The target was a DUF2007 domain-containing protein from Cyanophyceae.

Target sequence: MTWTTIRTTKARWEAEFMGQLLESHSIPNRVLSIGLGIYCGQGSQAALQVRSQDQWTARLLLSPQEDD

Starting nanobody, numbered sequentially along the chain: EVQLVESGGGLVQPGGSLRLSCTTSTSISSFNSVGWYRQAPGKQRELVASIIRVGIPNYADSMKGRFTISRDNARNTVFLEMNNLTTEDTAVYYCNAVRIYSSGGFGNYWGQGTQVTVSS

In silico complex, binder last:
């Protein structure tokens, strides 16, 4: 089982929201902080990861919309 | 502004069926996910069923075989067909839609909810 990063965000809450959406579609996921924001007083970058077997469905679910 | 309007709730006998509808004010195909959640008194809100933009449905394990989610893109409507209802299905059912914008923002929209009561 291999974890694959499907999205990197500027703030952890963004990755957590997307993670909750993945969970609502039965896609196991995890959010890892990867930035240096704690040292600089800024928000941390975060990686949203899923299992390699789920990455296509996860990417489809999280695809940004062009319209607004 | 995005609006979600549920209908189809009501009182039904055990073993009965009910069809919920949720109509969106914008194109339903513009949402990453559209689906149904429910919340019974004293319990946490839980997923019932959802459908992603490309058409793949997902169901909570306890709902499999009894509930069917579908959508009509032309009418901007998502449906929940509920069969073989029991008193444990009594709850307020909420329509939910999620949009992820290319600009980096999110839209997380909820309807006002429709009451489903299963009672003899």
């Amino acid at each position: 089982m291999t974890w694959t990063t499907i999205r990197t965000t500027k703030a952890r809450w963004e990755a957590e929201f997307m993670g909750q959406l993945l969970e609502s579609h039965s896609i196991p996921n995890r959010v890892l902080s990867i930035g240096l924001g704690i040292y600089c007083g800024q928000g941390s970058q975060a990686a949203l990861q899923v299992r390699s077997q789920d990455q296509w469905t996860a990417r489809l679910l999280l695809s940004p919309q062009e319209d607004d | 502004e995005v609006q979600l309007v549920e209908s189809g709730g009501g009182l039904v006998q055990p073993g009965g069926s009910l069809r919920l509808s949720c109509t969106t004010s914008t194109s339903i195909s513009s949402f990453n996910s559209v689906g149904w959640y429910r919340q019974a008194p004293g319990k946490q809100r839980e997923l019932v069923a959802s459908i992603i933009r490309v058409g793949i449905p997902n169901y909570a394990d306890s709902m499999k075989g009894r509930f069917t989610i579908s959508r009509d893109n032309a009418r901007n409507t998502v449906f929940l067909e509920m069969n073989n209802l029991t008193t444990e299905d009594t709850a307020v059912y909420y329509c939910n839609a999620v949009r992820i914008y290319s600009s980096g923002g999110f839209g997380n929209y909820w309807g006002q909810g429709t009451q489903v009561t299963v009672s003899s």

All structures and binding effects here were computed, and would need experiments to confirm them.

## I52Y and S102D

Let's talk about I52Y and S102D. In the starting binder, I52 in CDR2 rested against target H25 and L61, while S102 in CDR3 shared a backbone hydrogen bond with target Q65. The pair was predicted to hurt binding, so the starting sequence remained the working design.

The variant could not be placed reliably on the target. A bulky tyrosine may have crowded the interface, or aspartate may have been repelled by the target's acidic tail.

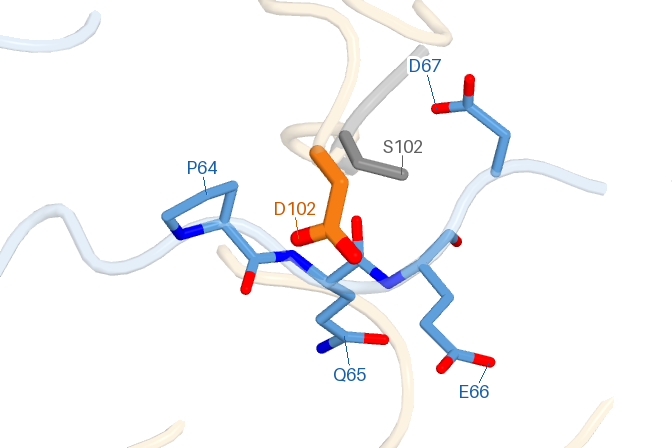
S102D near target P64, Q65, E66 and D67, with the old side chain gray, the new one orange and target residues blue. Only one of the repeated predictions is pictured each time, with dashes for its possible hydrogen bonds; the description keeps to bonds found in a majority of the models.

## N32I and V98Y

Here N32I and V98Y were examined. N32 in CDR1 had hydrogen-bonded to the target backbone at L61 and S63, and V98 in CDR3 had touched target F17 and L21. Predicted binding was diminished, and both edits were dropped.

No dependable pose emerged. Isoleucine cannot make asparagine's side-chain hydrogen bonds, and tyrosine needs more room than valine, so either could have been responsible.

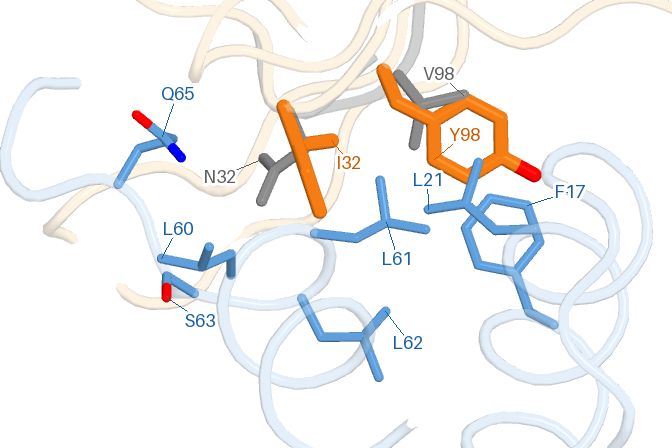
N32I and V98Y laid onto the earlier pose, near target F17, L21, L61 and S63.

## Y101S and S102T

Y101S and S102T changed neighbors in CDR3. Y101 had only grazed target P64, Q65 and D67, while S102 made the backbone bond to Q65. According to the structural model, the edits increased binding, and this variant became the working design.

T102 kept that bond and settled against target P64, Q65 and E66, while binder I100 gained contact with target M18. S101 remained peripheral. Threonine's extra methyl group plausibly improved packing, though removing the tyrosine may also have helped.

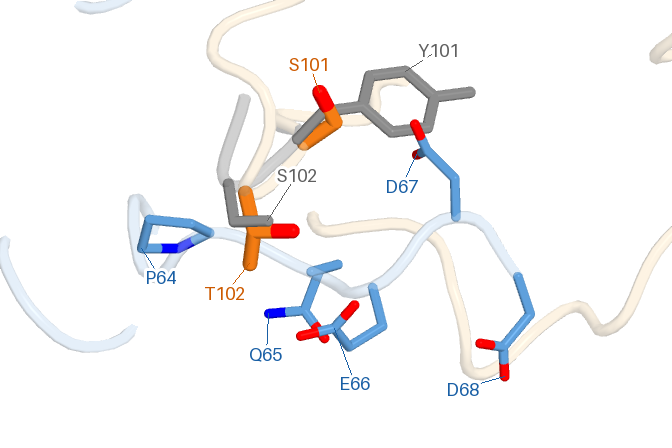
Y101S and S102T beside target residues P64 through D68.

## N58Y and I100A

N58Y replaced a CDR2 residue that touched target H25 and hydrogen-bonded to S26 and the S24 backbone. I100A shortened a CDR3 residue that lay against target M18 and L62 and paired backbones with Q65. Computed for the two: much weaker binding. Neither was kept.

The variant's position was uncertain. Alanine probably left a hydrophobic patch uncovered, and tyrosine may not have fitted asparagine's hydrogen-bonding site.

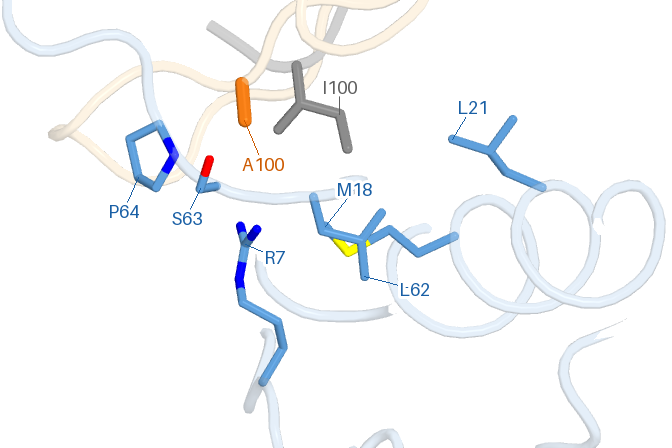
I100A with target M18, L21, L62 and P64.

## S30Y and R99I

Let's turn to S30Y in CDR1 and R99I in CDR3. Both original residues brushed target Q65, and R99 also brushed D67. The edits were predicted to hurt binding and were set aside.

Y30 stayed at the fringe and I99 leaned on target Q65. Binder R53 gained a hydrogen bond to the target's S63 backbone, but binder N58 lost its bond to target S26. Removing a positive charge near the acidic tail may have added to the cost.

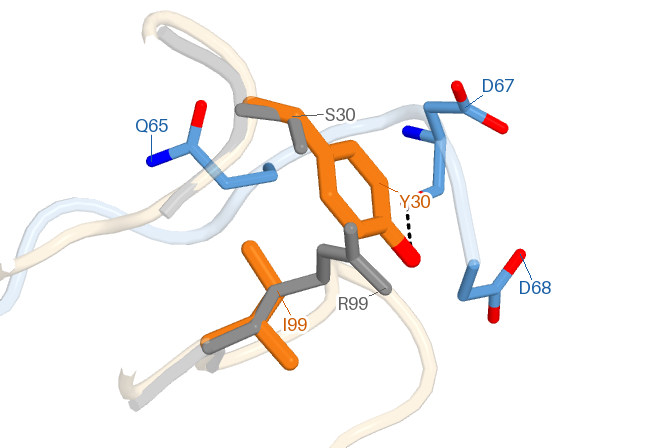
S30Y and R99I near target Q65, D67 and D68.

## S50N and T102V

Here the edits were S50N and T102V. S50 in CDR2 had hydrogen-bonded to target H25, and binder T102 had lain along target P64, Q65 and E66. Predicted binding was greatly enhanced, and both edits entered the working design.

N50 rested against target H25 and hydrogen-bonded to it, as well as to the side chain and backbone of S24. V102 retained threonine's contacts, suggesting that the hydroxyl was dispensable. The amide's longer reach is an appealing explanation, but neither edit was tested alone.

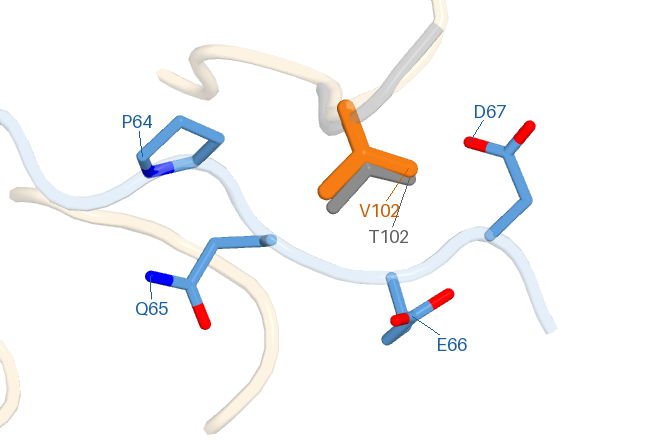
T102V alongside target P64, Q65, E66 and D67.

## I100S and G107W

I100S and G107W both fell in CDR3, where I100 covered target M18 and L62 and G107 scarcely reached target F17. According to the model, they sharply decreased binding, so the working design stood.

There was no trustworthy pose to inspect. Serine is a small, polar substitute for a hydrophobic contact, and replacing flexible glycine with tryptophan could have distorted the loop.

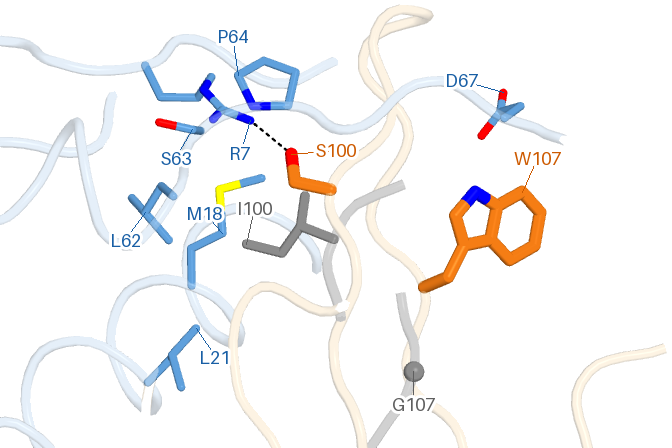
I100S and G107W with target M18, L21, L62 and P64.

## I51S and V102L

I51S altered a CDR2 residue that only skimmed target H25, while V102L lengthened the binder side chain lying along target P64, Q65 and E66. Computed for this variant: far weaker binding. It was discarded.

Both positions kept their contacts, and others appeared, including a salt bridge from binder R99 to target D68. The contacts therefore did not explain the result. Position 51 usually faces into a nanobody's core, so serine may have unsettled CDR2.

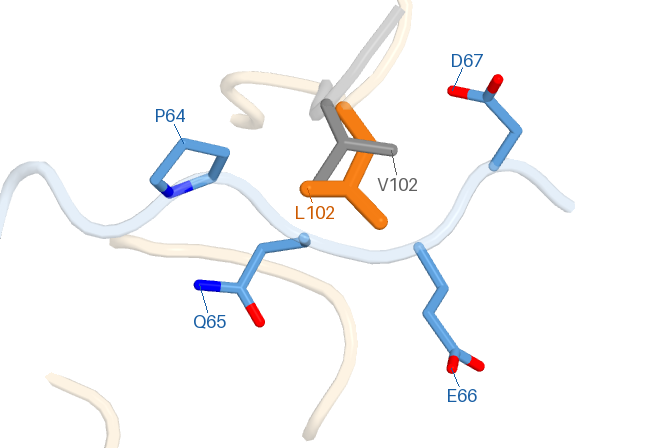
V102L beside target residues P64 through D67.

## S33T and N50S

Let's talk about S33T in CDR1 and the reversion N50S in CDR2. Both existing residues hydrogen-bonded to target H25, and N50 also bonded to S24. The pair was predicted to hurt binding badly and was not retained.

T33 touched target L21 and H25 but lacked the hydrogen bond. S50 bonded only to H25, and binder N58 lost its bond to target S26. Thinning this polar network likely outweighed the added packing.

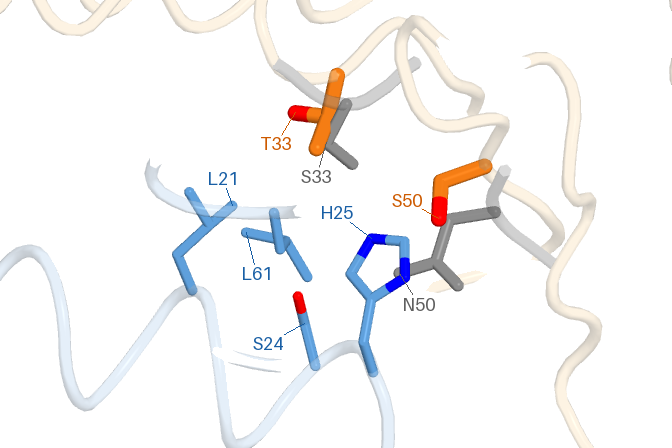
S33T and N50S near target L21, S24, H25 and L61.

## I100A and V102H

Here I100A was examined with V102H. Binder I100 had contacted target M18 and L62, V102 had contacted P64 through E66, and both had paired backbones with Q65. Modelled binding was greatly diminished, leaving the working design unchanged.

A100 touched only target P64, while H102 touched P64 and bonded to the Q65 backbone. Binder F106 lost target W13 and E14 and picked up L21, suggesting that the disturbance spread along CDR3.

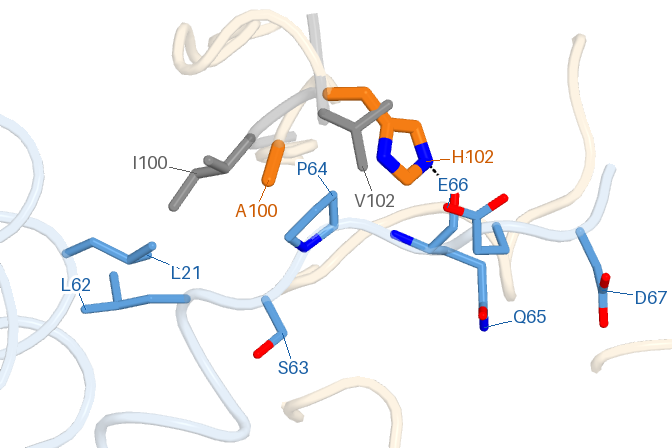
I100A and V102H with target L21, L62, P64 and Q65.

## I52M and N108D

I52M changed the CDR2 residue against target H25 and L61, and N108D changed a CDR3 residue against target F17. According to the structural model, binding increased, and both edits joined the working design.

M52 kept its predecessor's partners and also reached target T57 and L60, although binder V54 lost contact with L60. D108 still touched F17. Flexible, unbranched methionine may have followed the helix surface better, but a contribution from the new charge could not be excluded.

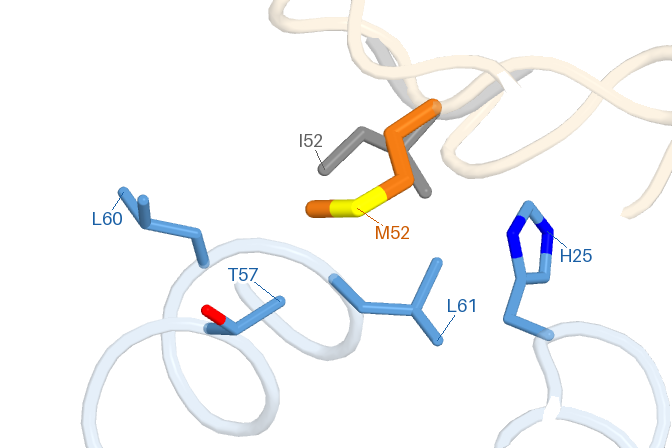
I52M among target H25, T57, L60 and L61.

## S33Y and I100N

S33Y enlarged a binder residue that touched and hydrogen-bonded to target H25, and I100N put an amide where the binder met target M18 and L62. Computed for the pair: much weaker binding. Both were dropped.

The model found no convincing arrangement. Tyrosine was probably too large beside H25, and asparagine, though close to isoleucine in size, probably too polar for the hydrophobic patch.

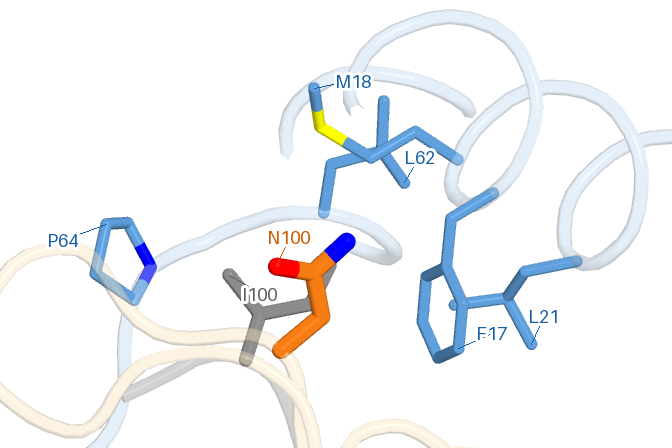
I100N laid onto the earlier pose, near target F17, M18, L21 and L62.

## N50Y and V98S

Let's consider N50Y and V98S. Binder N50 had hydrogen-bonded to target S24 and H25, while V98 sat against target F17 and L21. The edits were predicted to hurt binding severely and were left behind.

Y50 touched target H25 and L61 without hydrogen bonds, and S98 made only glancing contact. Binder N58 lost its bond to the target's S24 backbone, although framework residue Y37 gained one. Polar and hydrophobic losses likely both mattered.

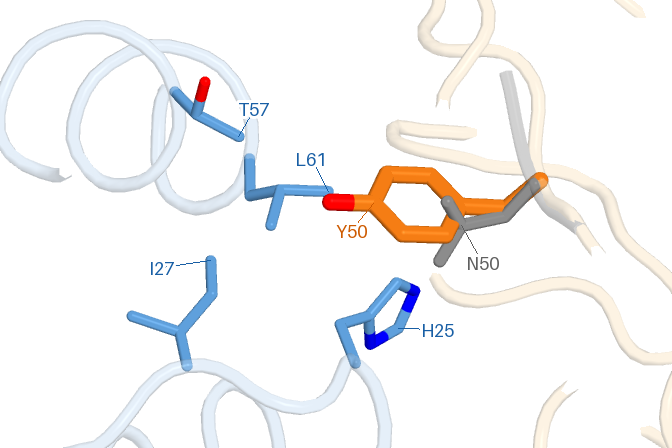
N50Y near target H25, I27, T57 and L61, with the old binder laid onto the new pose.

## N32S and N58Q

Here N32S and N58Q were examined. Binder N32 had bonded to the target backbone at L61 and S63, and N58 to target S26 and the S24 backbone. Predicted binding was strongly diminished, and neither edit was kept.

No reliable pose was available. Both replacements were polar, but one was shorter and the other longer, hinting that precise reach mattered at one or both sites.

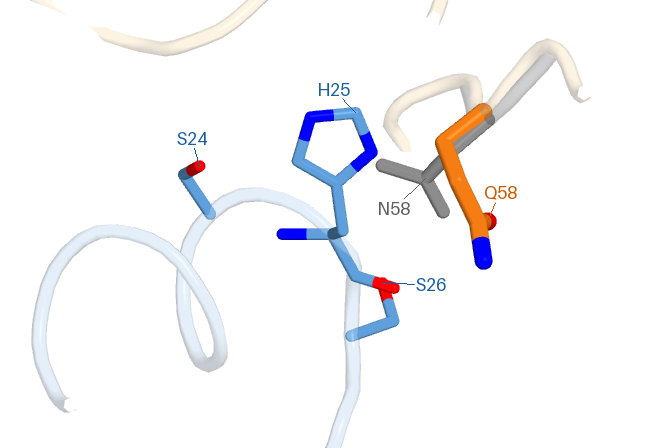
N58Q laid onto the earlier pose beside target S24, H25 and S26.

## N58D and S101T

N58D charged the binder residue facing target S24 through S26. S101T added a methyl group to a CDR3 serine that by now hydrogen-bonded to target D67. According to the model, binding decreased steeply, so the working design stayed.

The new contacts could not be established. Aspartate lacks asparagine's side-chain hydrogen-bond donor, which may have broken the link to the target backbone, while threonine could have disturbed the bond to D67.

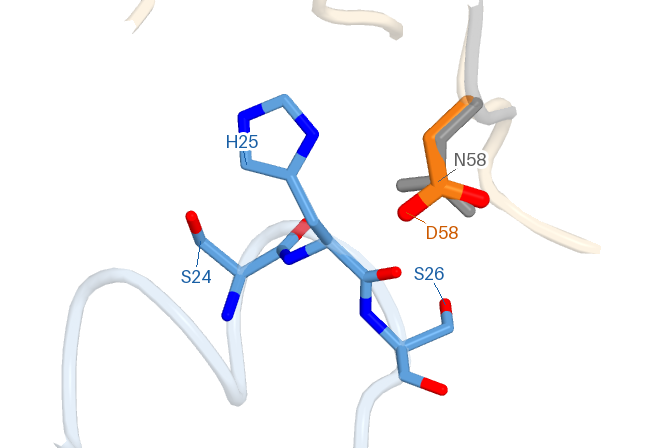
N58D superimposed on the earlier pose, with target S24, H25 and S26.

## S30D and F106R

S30D changed a CDR1 residue in faint contact with target Q65 and E66. F106R replaced the CDR3 ring nestled against target W13, E14, F17 and M18. Computed for these edits: far weaker binding. They were rejected.

R106 retained only F17, while binder V98 lost target F17 and binder I100 lost target M18. Arginine apparently disrupted a shared hydrophobic cluster, and aspartate near the acidic tail may have compounded the problem.

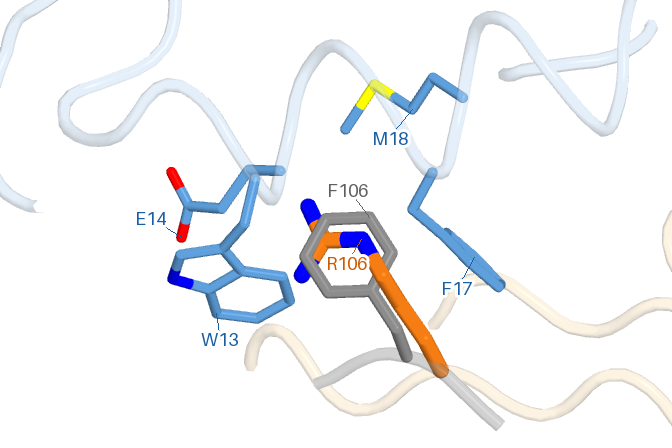
F106R with target W13, E14, F17 and M18.

## N50H and R53F

Let's talk about N50H and R53F, both in CDR2. N50 had hydrogen-bonded to target S24 and H25, and R53 to target Q65. The pair was predicted to hurt binding greatly and was not adopted.

H50 kept bonds to H25 and the S24 backbone but lost the one to the S24 side chain. F53 touched target L60, S63 and Q65 without a hydrogen bond, and binder N58 lost its bond to target S26. Extra packing seemingly failed to repay the polar losses.

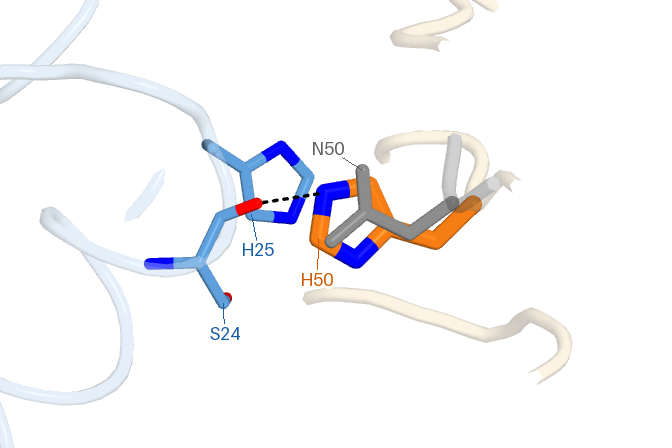
N50H beside target S24 and H25.

## S27L and F106W

Here the edits were S27L and F106W. S27 in CDR1 had bonded through its backbone to target D68, and binder F106 had covered target W13, E14, F17 and M18. Predicted binding was diminished, and both were dropped.

L27 hardly reached D68, and binder R99 lost a salt bridge to target D67. W106 kept three partners, but neither it nor binder I100 touched target M18. The larger ring may have fitted less snugly, though the losses along the tail could also explain the result.

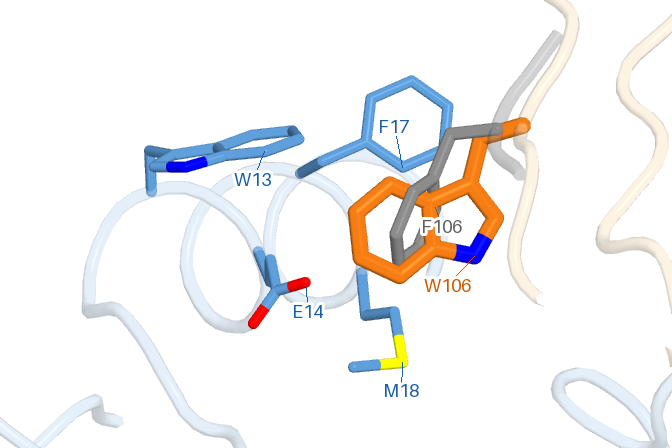
F106W with target W13, E14, F17 and M18.

## What the target wanted

The best design overall carried S50N, I52M, Y101S, S102V and N108D. It had a confidently modelled interface and was predicted to bind far better than the starting nanobody.

Final sequence: EVQLVESGGGLVQPGGSLRLSCTTSTSISSFNSVGWYRQAPGKQRELVANIMRVGIPNYADSMKGRFTISRDNARNTVFLEMNNLTTEDTAVYYCNAVRISVSGGFGDYWGQGTQVTVSS

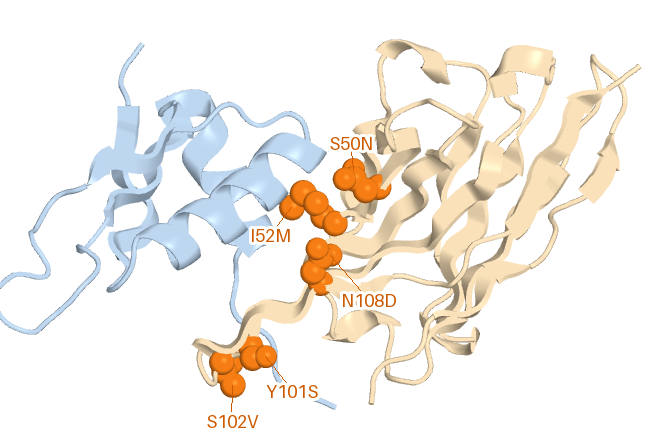
The final complex, with the target pale blue, the binder pale orange and side chains that differ from the start as orange spheres.

Because edits came in pairs, preferences at single positions remain inferences. Over the target's hydrophobic patch of W13, F17, M18, L21 and L62, the predictions favored nonpolar side chains: binder V98, I100 and F106. Every variant that shrank, enlarged or added polarity to these fared worse.

Around target S24, H25 and S26, they favored compact hydrogen-bonding residues, namely binder S33, N50 and N58, with flexible M52 reaching toward target T57, L60 and L61. Variants with aromatic rings at any of these four binder positions lost ground.

Toward the target's tail, they favored binder N32 bonding to the backbone, R53 and R99 supplying polar contacts and positive charge, a small serine at 101 and a compact valine at 102. The changes to avoid, by these predictions, were extra bulk or negative charge at binder position 102, a polar replacement for binder I51, and trading well-placed hydrogen bonds for more packing.